Engineer: The target is a LysM peptidoglycan-binding domain-containing protein from Chloroflexota.

Target sequence: MSAVPKAEPAKAEHKPAAAQPAAVHETAARMYEVKPGDSLSKIALEVYGNAGRWPEIFEANKDQISNPNMIHPGQKLRIP

Starting binder: LSKEEITEIGANIAQFYFENELFEDALNFILLIVSILKKKGYYEEAKDFESMRMYILREAIKKAAAQ

Computed backbone of the complex, before any changes:
Amino acid sequence: MSAVPKAEPAKAEHKPAAAQPAAVHETAARMYEVKPGDSLSKIALEVYGNAGRWPEIFEANKDQISNPNMIHPGQKLRIP
Amino acid sequence: LSKEEITEIGANIAQFYFENELFEDALNFILLIVSILKKKGYYEEAKDFESMRMYILREAIKKAAAQ
């Protein structure tokens, strides 16, 4: 008669719950804080090295800007 | 003119036309910038301006369809 007690190799070695839902699940999106004197084309030059990509920034932020000239310092723009 | 200057000036002017709803002027101006960029060998930047032109064209069509 053999009783096989439960083996209990307790090992809890994953800590931390990244319970915070990965605040940044970025699919390459970044946030950029508008500075005085910025325009979308200047921002595109800085973040992409190419001012010609400003439409990508405009399209990604249509929820907060309806016209490219309506950005203001302190505004946070999504950079796709 | 450097690559950065051409693209920055060109993009700024194209954006100015777009934000004032001067779509035909924007589309024609971008063709000029594409020609300049290609002549100087800046083909990646020219592709980005070509994409910008298509974006502006689509926006102009959407606005016309909305009356």
């Amino acid at each position: 008669m053999s009783a096989v007690p439960k083996a209990e190799p307790a090992k809890a070695e994953h800590k931390p719950a990244a319970a915070q839902p990965a605040a940044v699940h970025e699919t390459a999106a970044r946030m950029y804080e508008v500075k005085p004197g910025d325009s979308l084309s200047k921002i595109a030059l800085e973040v992409y090295g190419n001012a010609g990509r400003w439409p990508e920034i405009f399209e990604a932020n249509k929820d907060q800007i309806s016209n490219p000239n309506m950005i203001h310092p302190g505004q946070k723009l999504r950079i796709p | 003119l450097s690559k950065e200057e051409i693209t920055e000036i060109g993009a700024n002017i194209a954006q100015f036309y777009f934000e004032n709803e001067l779509f035909e002027d924007a589309l024609n101006f971008i063709l000029l910038i594409v020609s300049i960029l290609k002549k100087k060998g800046y083909y990646e930047e020219a592709k980005d301006f070509e994409s910008m032109r298509m974006y502006i064209l689509r926006e102009a069509i959407k606005k016309a369809a909305a009356q």

All structures and binding outcomes here are computed, not measured.

Binder N12 grazes target S41, while binder Q15 hydrogen-bonds to the S41 backbone and rests on target W54 and P68. Does N12D+Q15M outperform the starting design?

Analyst: Yes, it is predicted to, and becomes the baseline. D12 hydrogen-bonds to S41, and M15 keeps the W54 and P68 contacts. Methionine may suit that nonpolar surface, but either substitution could be responsible.

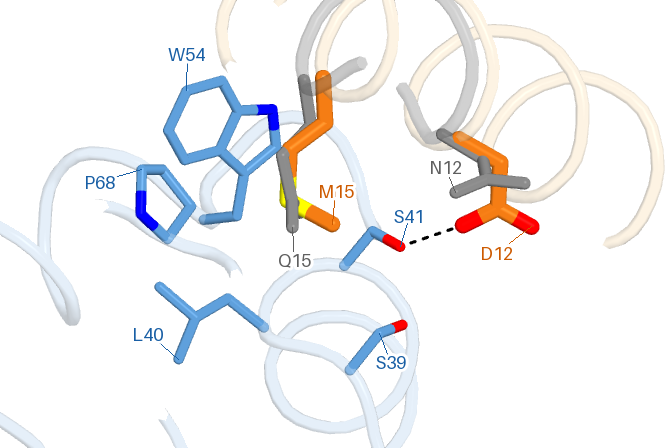
N12D+Q15M near target S41, W54 and P68, with old side chains gray, new ones orange and target residues blue. Dashes in these pictures mark polar contacts in a single prediction; the text counts only contacts that most of the models share.

Engineer: Binder A11 sits against target A51, and binder I56 brushes target W54. Does A11I+I56L bind more tightly than the baseline?

Analyst: No, far less tightly in the prediction, with no reliable placement on the target. Branched isoleucine may crowd A51, though I56L could contribute.

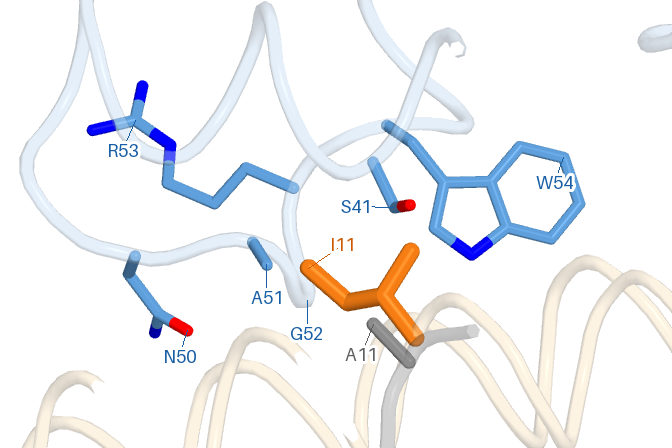
A11I overlaid on the earlier pose, near target S41, A51 and W54.

Engineer: Binder E44 only skims target N50. Does E44P+I56N improve or spoil binding?

Analyst: It is predicted to spoil it badly, leaving the pose uncertain. Such light contacts explain little, but proline or the loss of a hydrophobic side chain might unsettle the binder's third helix.

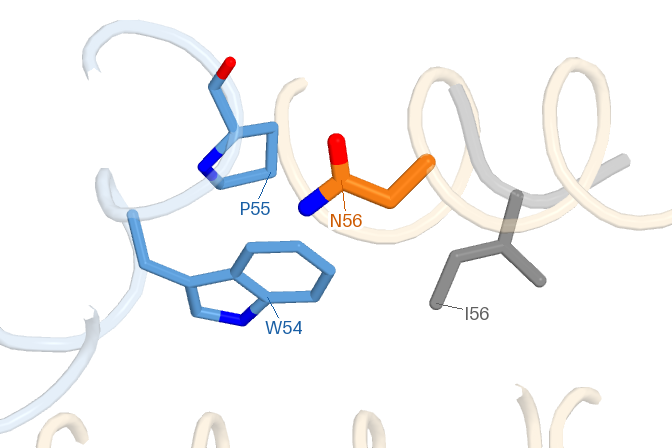
I56N overlaid on the earlier pose, near target W54 and P55.

Engineer: Binder E19 lies against target N69. How is binding affected by E19K?

Analyst: Negatively, by prediction. K19 touches target P68 and N69, and binder D12 gains a hydrogen bond to target S39, so the contacts don't explain the decline.

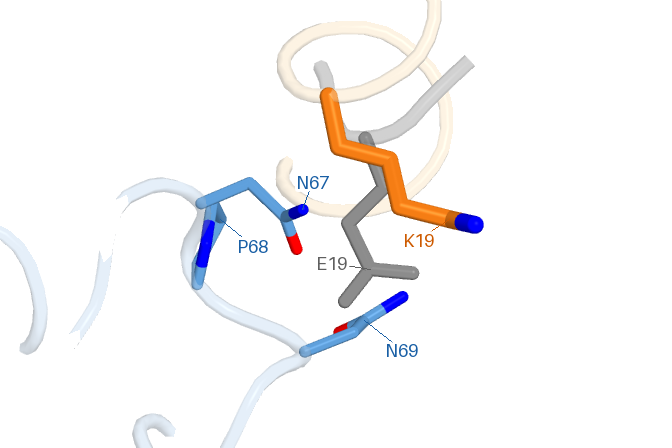
E19K beside target N67, P68 and N69.

Engineer: Binder T7 barely reaches target L45, N50 and A51. Does T7Q outperform the baseline?

Analyst: Yes, it is expected to, and we keep it. Q7 hydrogen-bonds to the A51 backbone, probably thanks to its longer reach. Binder D12 also bonds to target S39, while target K62 loses both a salt bridge with binder E59 and an unfavorable neighbor, binder K62.

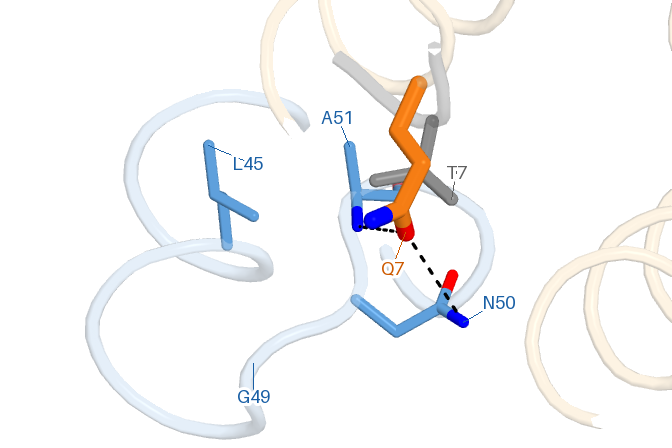
T7Q beside target L45, N50 and A51.

Engineer: Binder F49 rests on target G52. Does F49M bind more tightly?

Analyst: No, predicted binding is much weaker. M49 hardly meets G52, and binder E4, Q7 and E19 lose their contacts with target L45, A51 and N69, respectively. A flat ring may cover glycine better and brace the first helix.

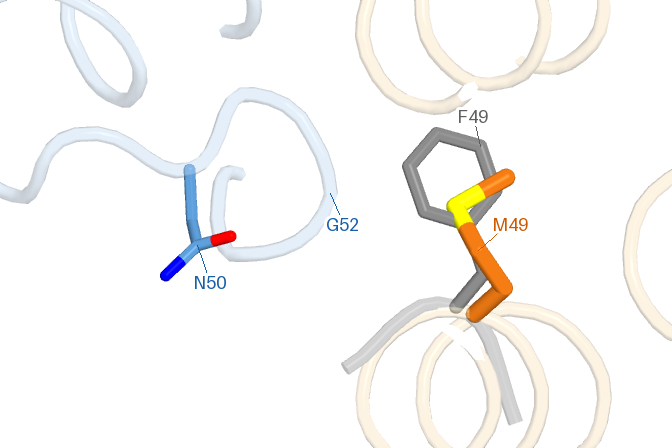
F49M beside target N50 and G52.

Engineer: Binder E8 leans on target K42, and binder F18 on target W54, F58 and P68. Does E8S+F18Y help or hurt?

Analyst: It hurts greatly in the prediction. S8 only grazes target S41, K42 and A51, while Y18 keeps all three partners. Lost packing or a hydroxyl in a nonpolar patch could be responsible.

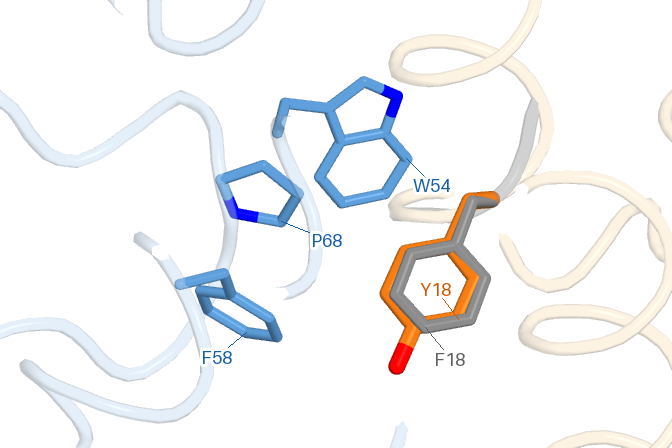
F18Y near target W54, F58 and P68, with the old binder overlaid on the new pose.

Engineer: Binder A11 touches target A51, and binder M15 covers target L40, S41, W54 and P68. What does A11D+M15F do to binding?

Analyst: Predicted binding falls sharply, and no dependable pose emerges. A buried charge at 11 or a rigid ring at 15 could each disrupt the fit.

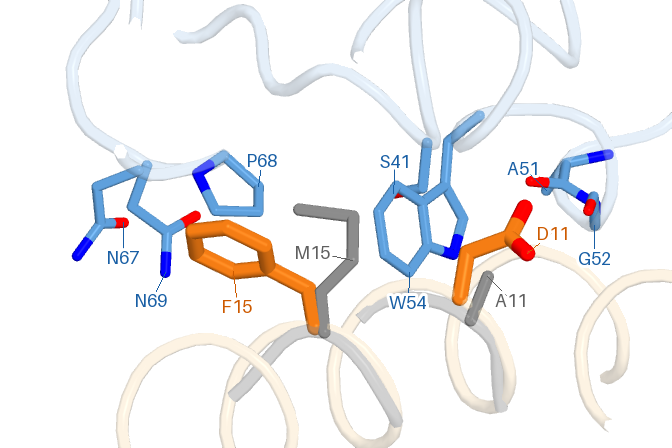
A11D+M15F overlaid on the earlier pose, near target A51, W54 and P68.

Engineer: Back at binder F49, against target G52, does F49Y outperform the baseline?

Analyst: No, it is predicted to underperform, though less severely than methionine. Y49 still covers G52, but binder Q7 loses its bond to target A51. The ring seems useful and the hydroxyl poorly accommodated.

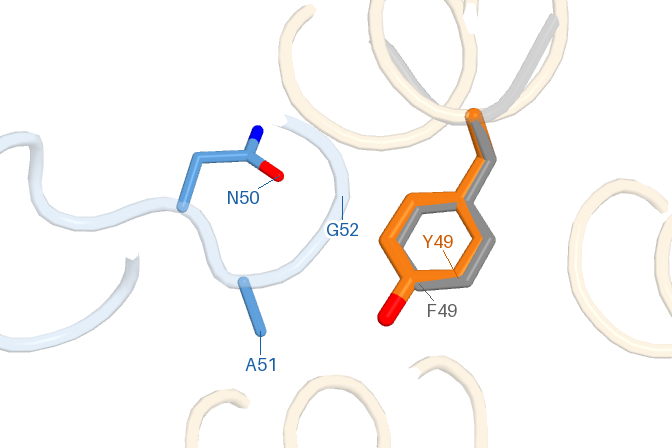
F49Y beside target N50, A51 and G52.

Engineer: Binder D12 hydrogen-bonds to target S39 and S41, next to the A11 contact with target A51. Does A11L+D12S bind more tightly?

Analyst: No, far less tightly by prediction, with no trustworthy pose. Leucine may be too bulky, or serine too short to bridge both target serines.

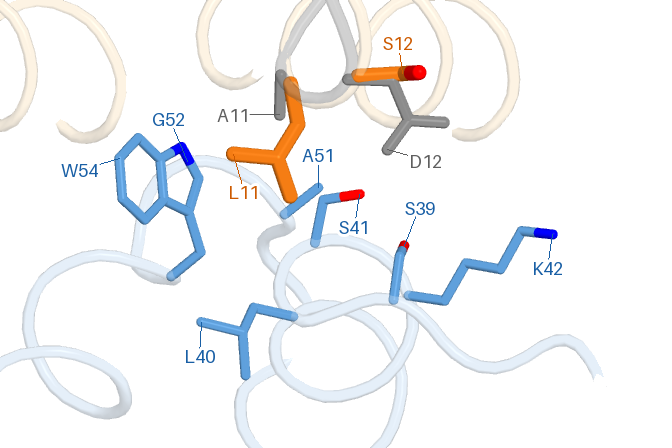
A11L+D12S overlaid on the earlier pose, near target S39, S41 and A51.

Engineer: Binder E19 now touches and hydrogen-bonds to target N69. Does E19A improve or spoil binding?

Analyst: It improves predicted binding and joins the baseline. A19 sits on target P68, and binder M15 now meets N69, adding a backbone hydrogen bond. Since lysine fared worse, a small side chain probably lets this loop settle closer.

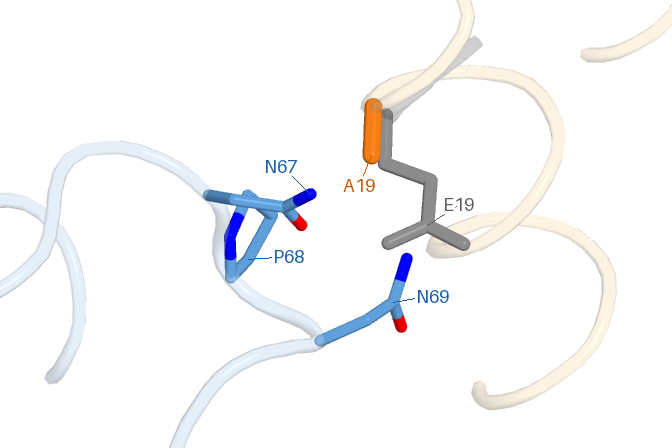
E19A beside target N67, P68 and N69.

Engineer: Binder E4 touches target L45, and binder M52 lies across target G52, W54 and P55. How is binding affected by E4L+M52Q?

Analyst: Very negatively, in the prediction, although both keep their partners and Q52 adds a hydrogen bond to W54. Burying a polar amide may be costly, but E4L's share is unknown.

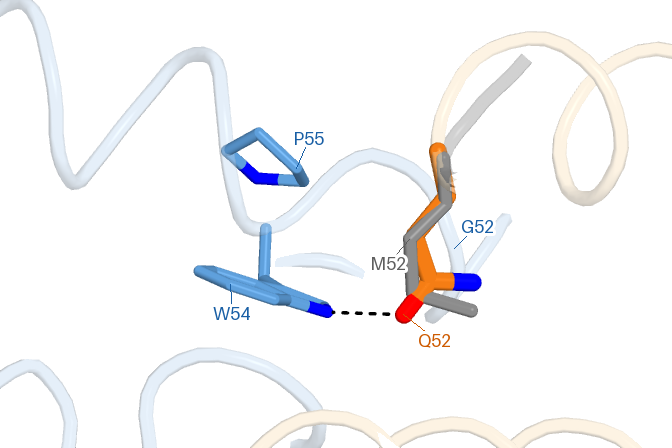
M52Q beside target G52, W54 and P55.

Engineer: Does A11L alone, replacing the alanine against target A51, outperform the baseline?

Analyst: No, it is predicted to fall far short. L11 touches target S41 and A51, but binder E4, Q7 and D12 lose their contacts with target L45, A51 and S39, even as binder E59 regains its salt bridge. Extra bulk probably wedges the helix away, consistent with every larger residue tried here.

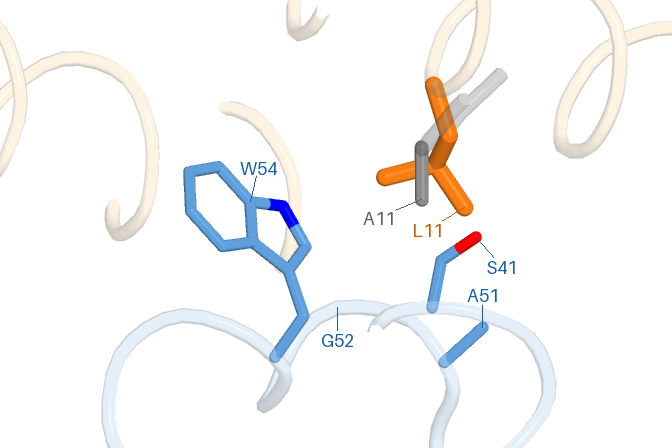
A11L beside target S41, A51 and W54.

Engineer: Binder F18 spans target W54, F58 and P68. Does F18L bind more tightly?

Analyst: No, computed binding is much weaker. L18 reaches only W54, suggesting that this patch needs a broad ring to cover it.

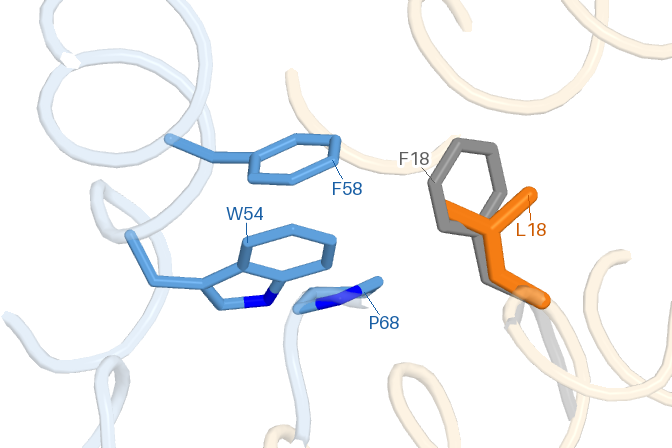
F18L beside target W54, F58 and P68.

Engineer: Binder I13 has no lasting target contact, and binder F16 brushes target N69. Does I13R+F16Y help or hurt?

Analyst: Neither, by prediction, so the baseline stands. R13 finds no steady partner and Y16 still only brushes N69, so both seem peripheral.

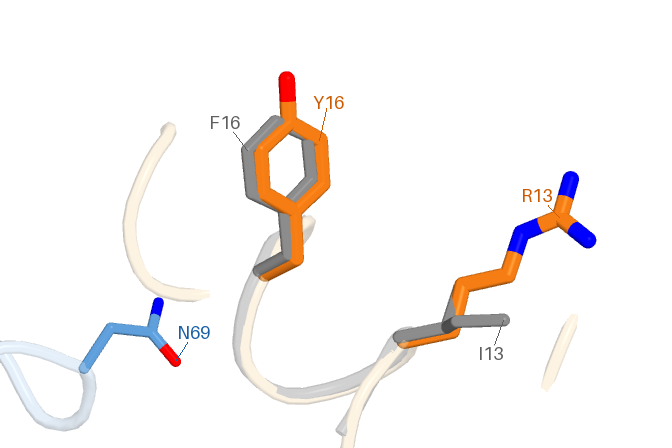
I13R+F16Y with target N69.

Engineer: How is binding affected by F16Y alone, at that light contact with target N69?

Analyst: Hardly at all in the prediction, and it isn't adopted. The contact stays marginal, so the hydroxyl apparently adds little.

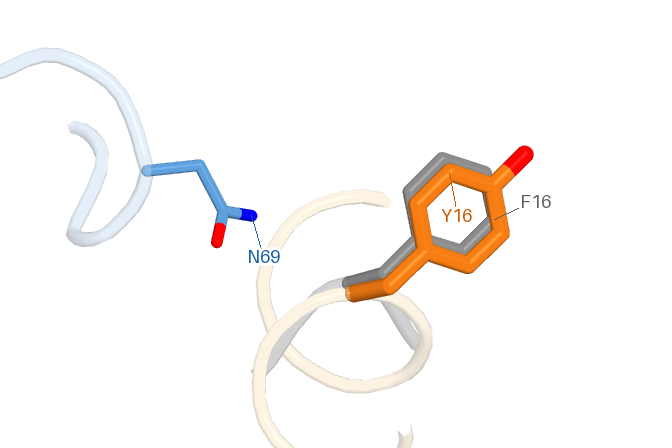
F16Y beside target N69.

Engineer: Binder E8 still leans on target K42, and F16 skims target N69. Does E8L+F16Y outperform the baseline?

Analyst: Yes, it is predicted to, and both substitutions carry forward. L8 nestles against target S41, K42 and L45, while Y16 remains peripheral. Because F16Y alone was neutral, leucine's broader packing probably supplies the gain.

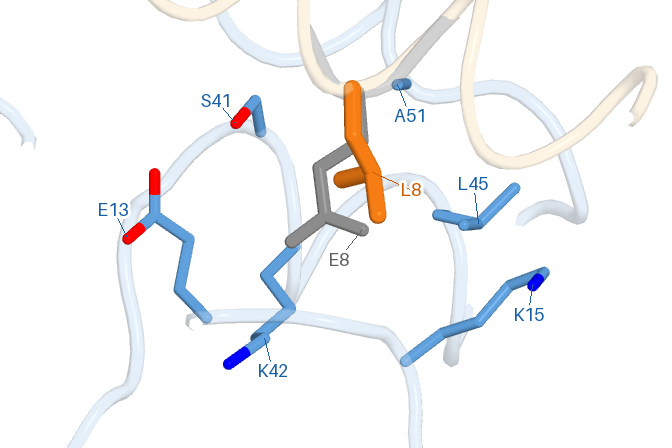
E8L near target S41, K42 and L45, with the old binder overlaid on the new pose.

Engineer: Binder E5 has no steady partner, while L8 covers target S41, K42 and L45. Does E5I+L8A bind more tightly?

Analyst: No, predicted binding drops steeply. I5 stays clear of the target, and A8 only grazes target S41, L45 and A51. Lost packing is the likelier cause, echoing the serine candidate, though neither is isolated.

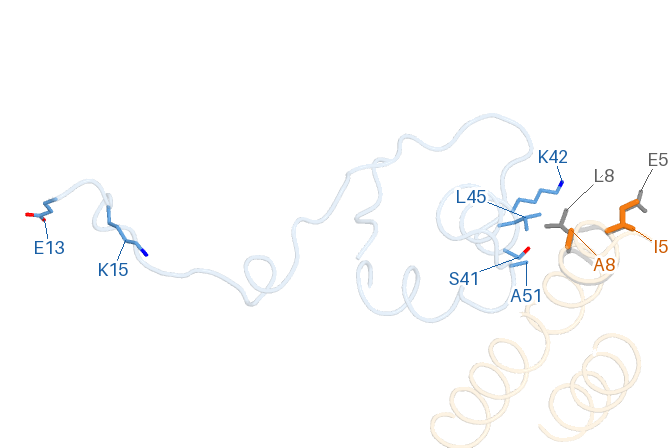
E5I+L8A with target S41, K42, L45 and A51.

Engineer: Which design is best overall?

Analyst: The one carrying T7Q+E8L+N12D+Q15M+F16Y+E19A. It has a confidently modelled interface and is predicted to bind far better than the start.

Final binder: LSKEEIQLIGADIAMYYFANELFEDALNFILLIVSILKKKGYYEEAKDFESMRMYILREAIKKAAAQ

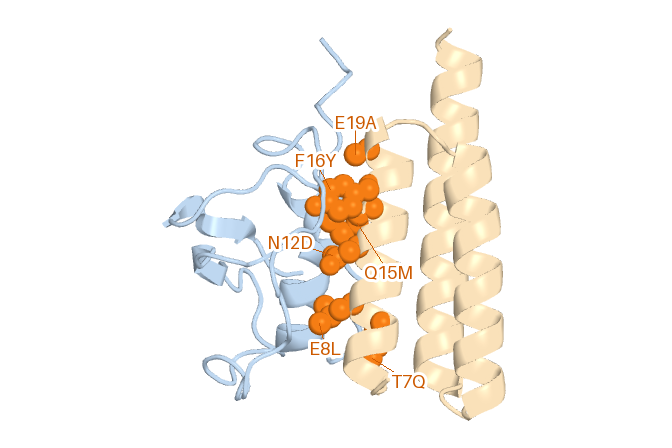
The final complex, with the target pale blue, the binder pale orange and side chains that differ from the start as orange spheres.

Engineer: What does this target want from a binder?

Analyst: The predictions favor nonpolar coverage of target W54, P55, F58 and P68, supplied by binder M15, F18 and M52. They also favor leucine at binder position 8 against target L45, phenylalanine at 49 over target G52, and small residues at 11 and 19 for close approach.

Hydrogen bonds surround this core: binder Q7 to the target A51 backbone, and D12 to target S39 and S41. Binder D48 and Y55 bond to target N50 and E59, respectively, though neither was varied.

Avoid bulk at binder position 11, lysine at 19, leucine at 18, and methionine or tyrosine at 49. Small residues at 8, tyrosine at 18 and glutamine at 52 also look unfavorable, but that evidence comes only from paired substitutions.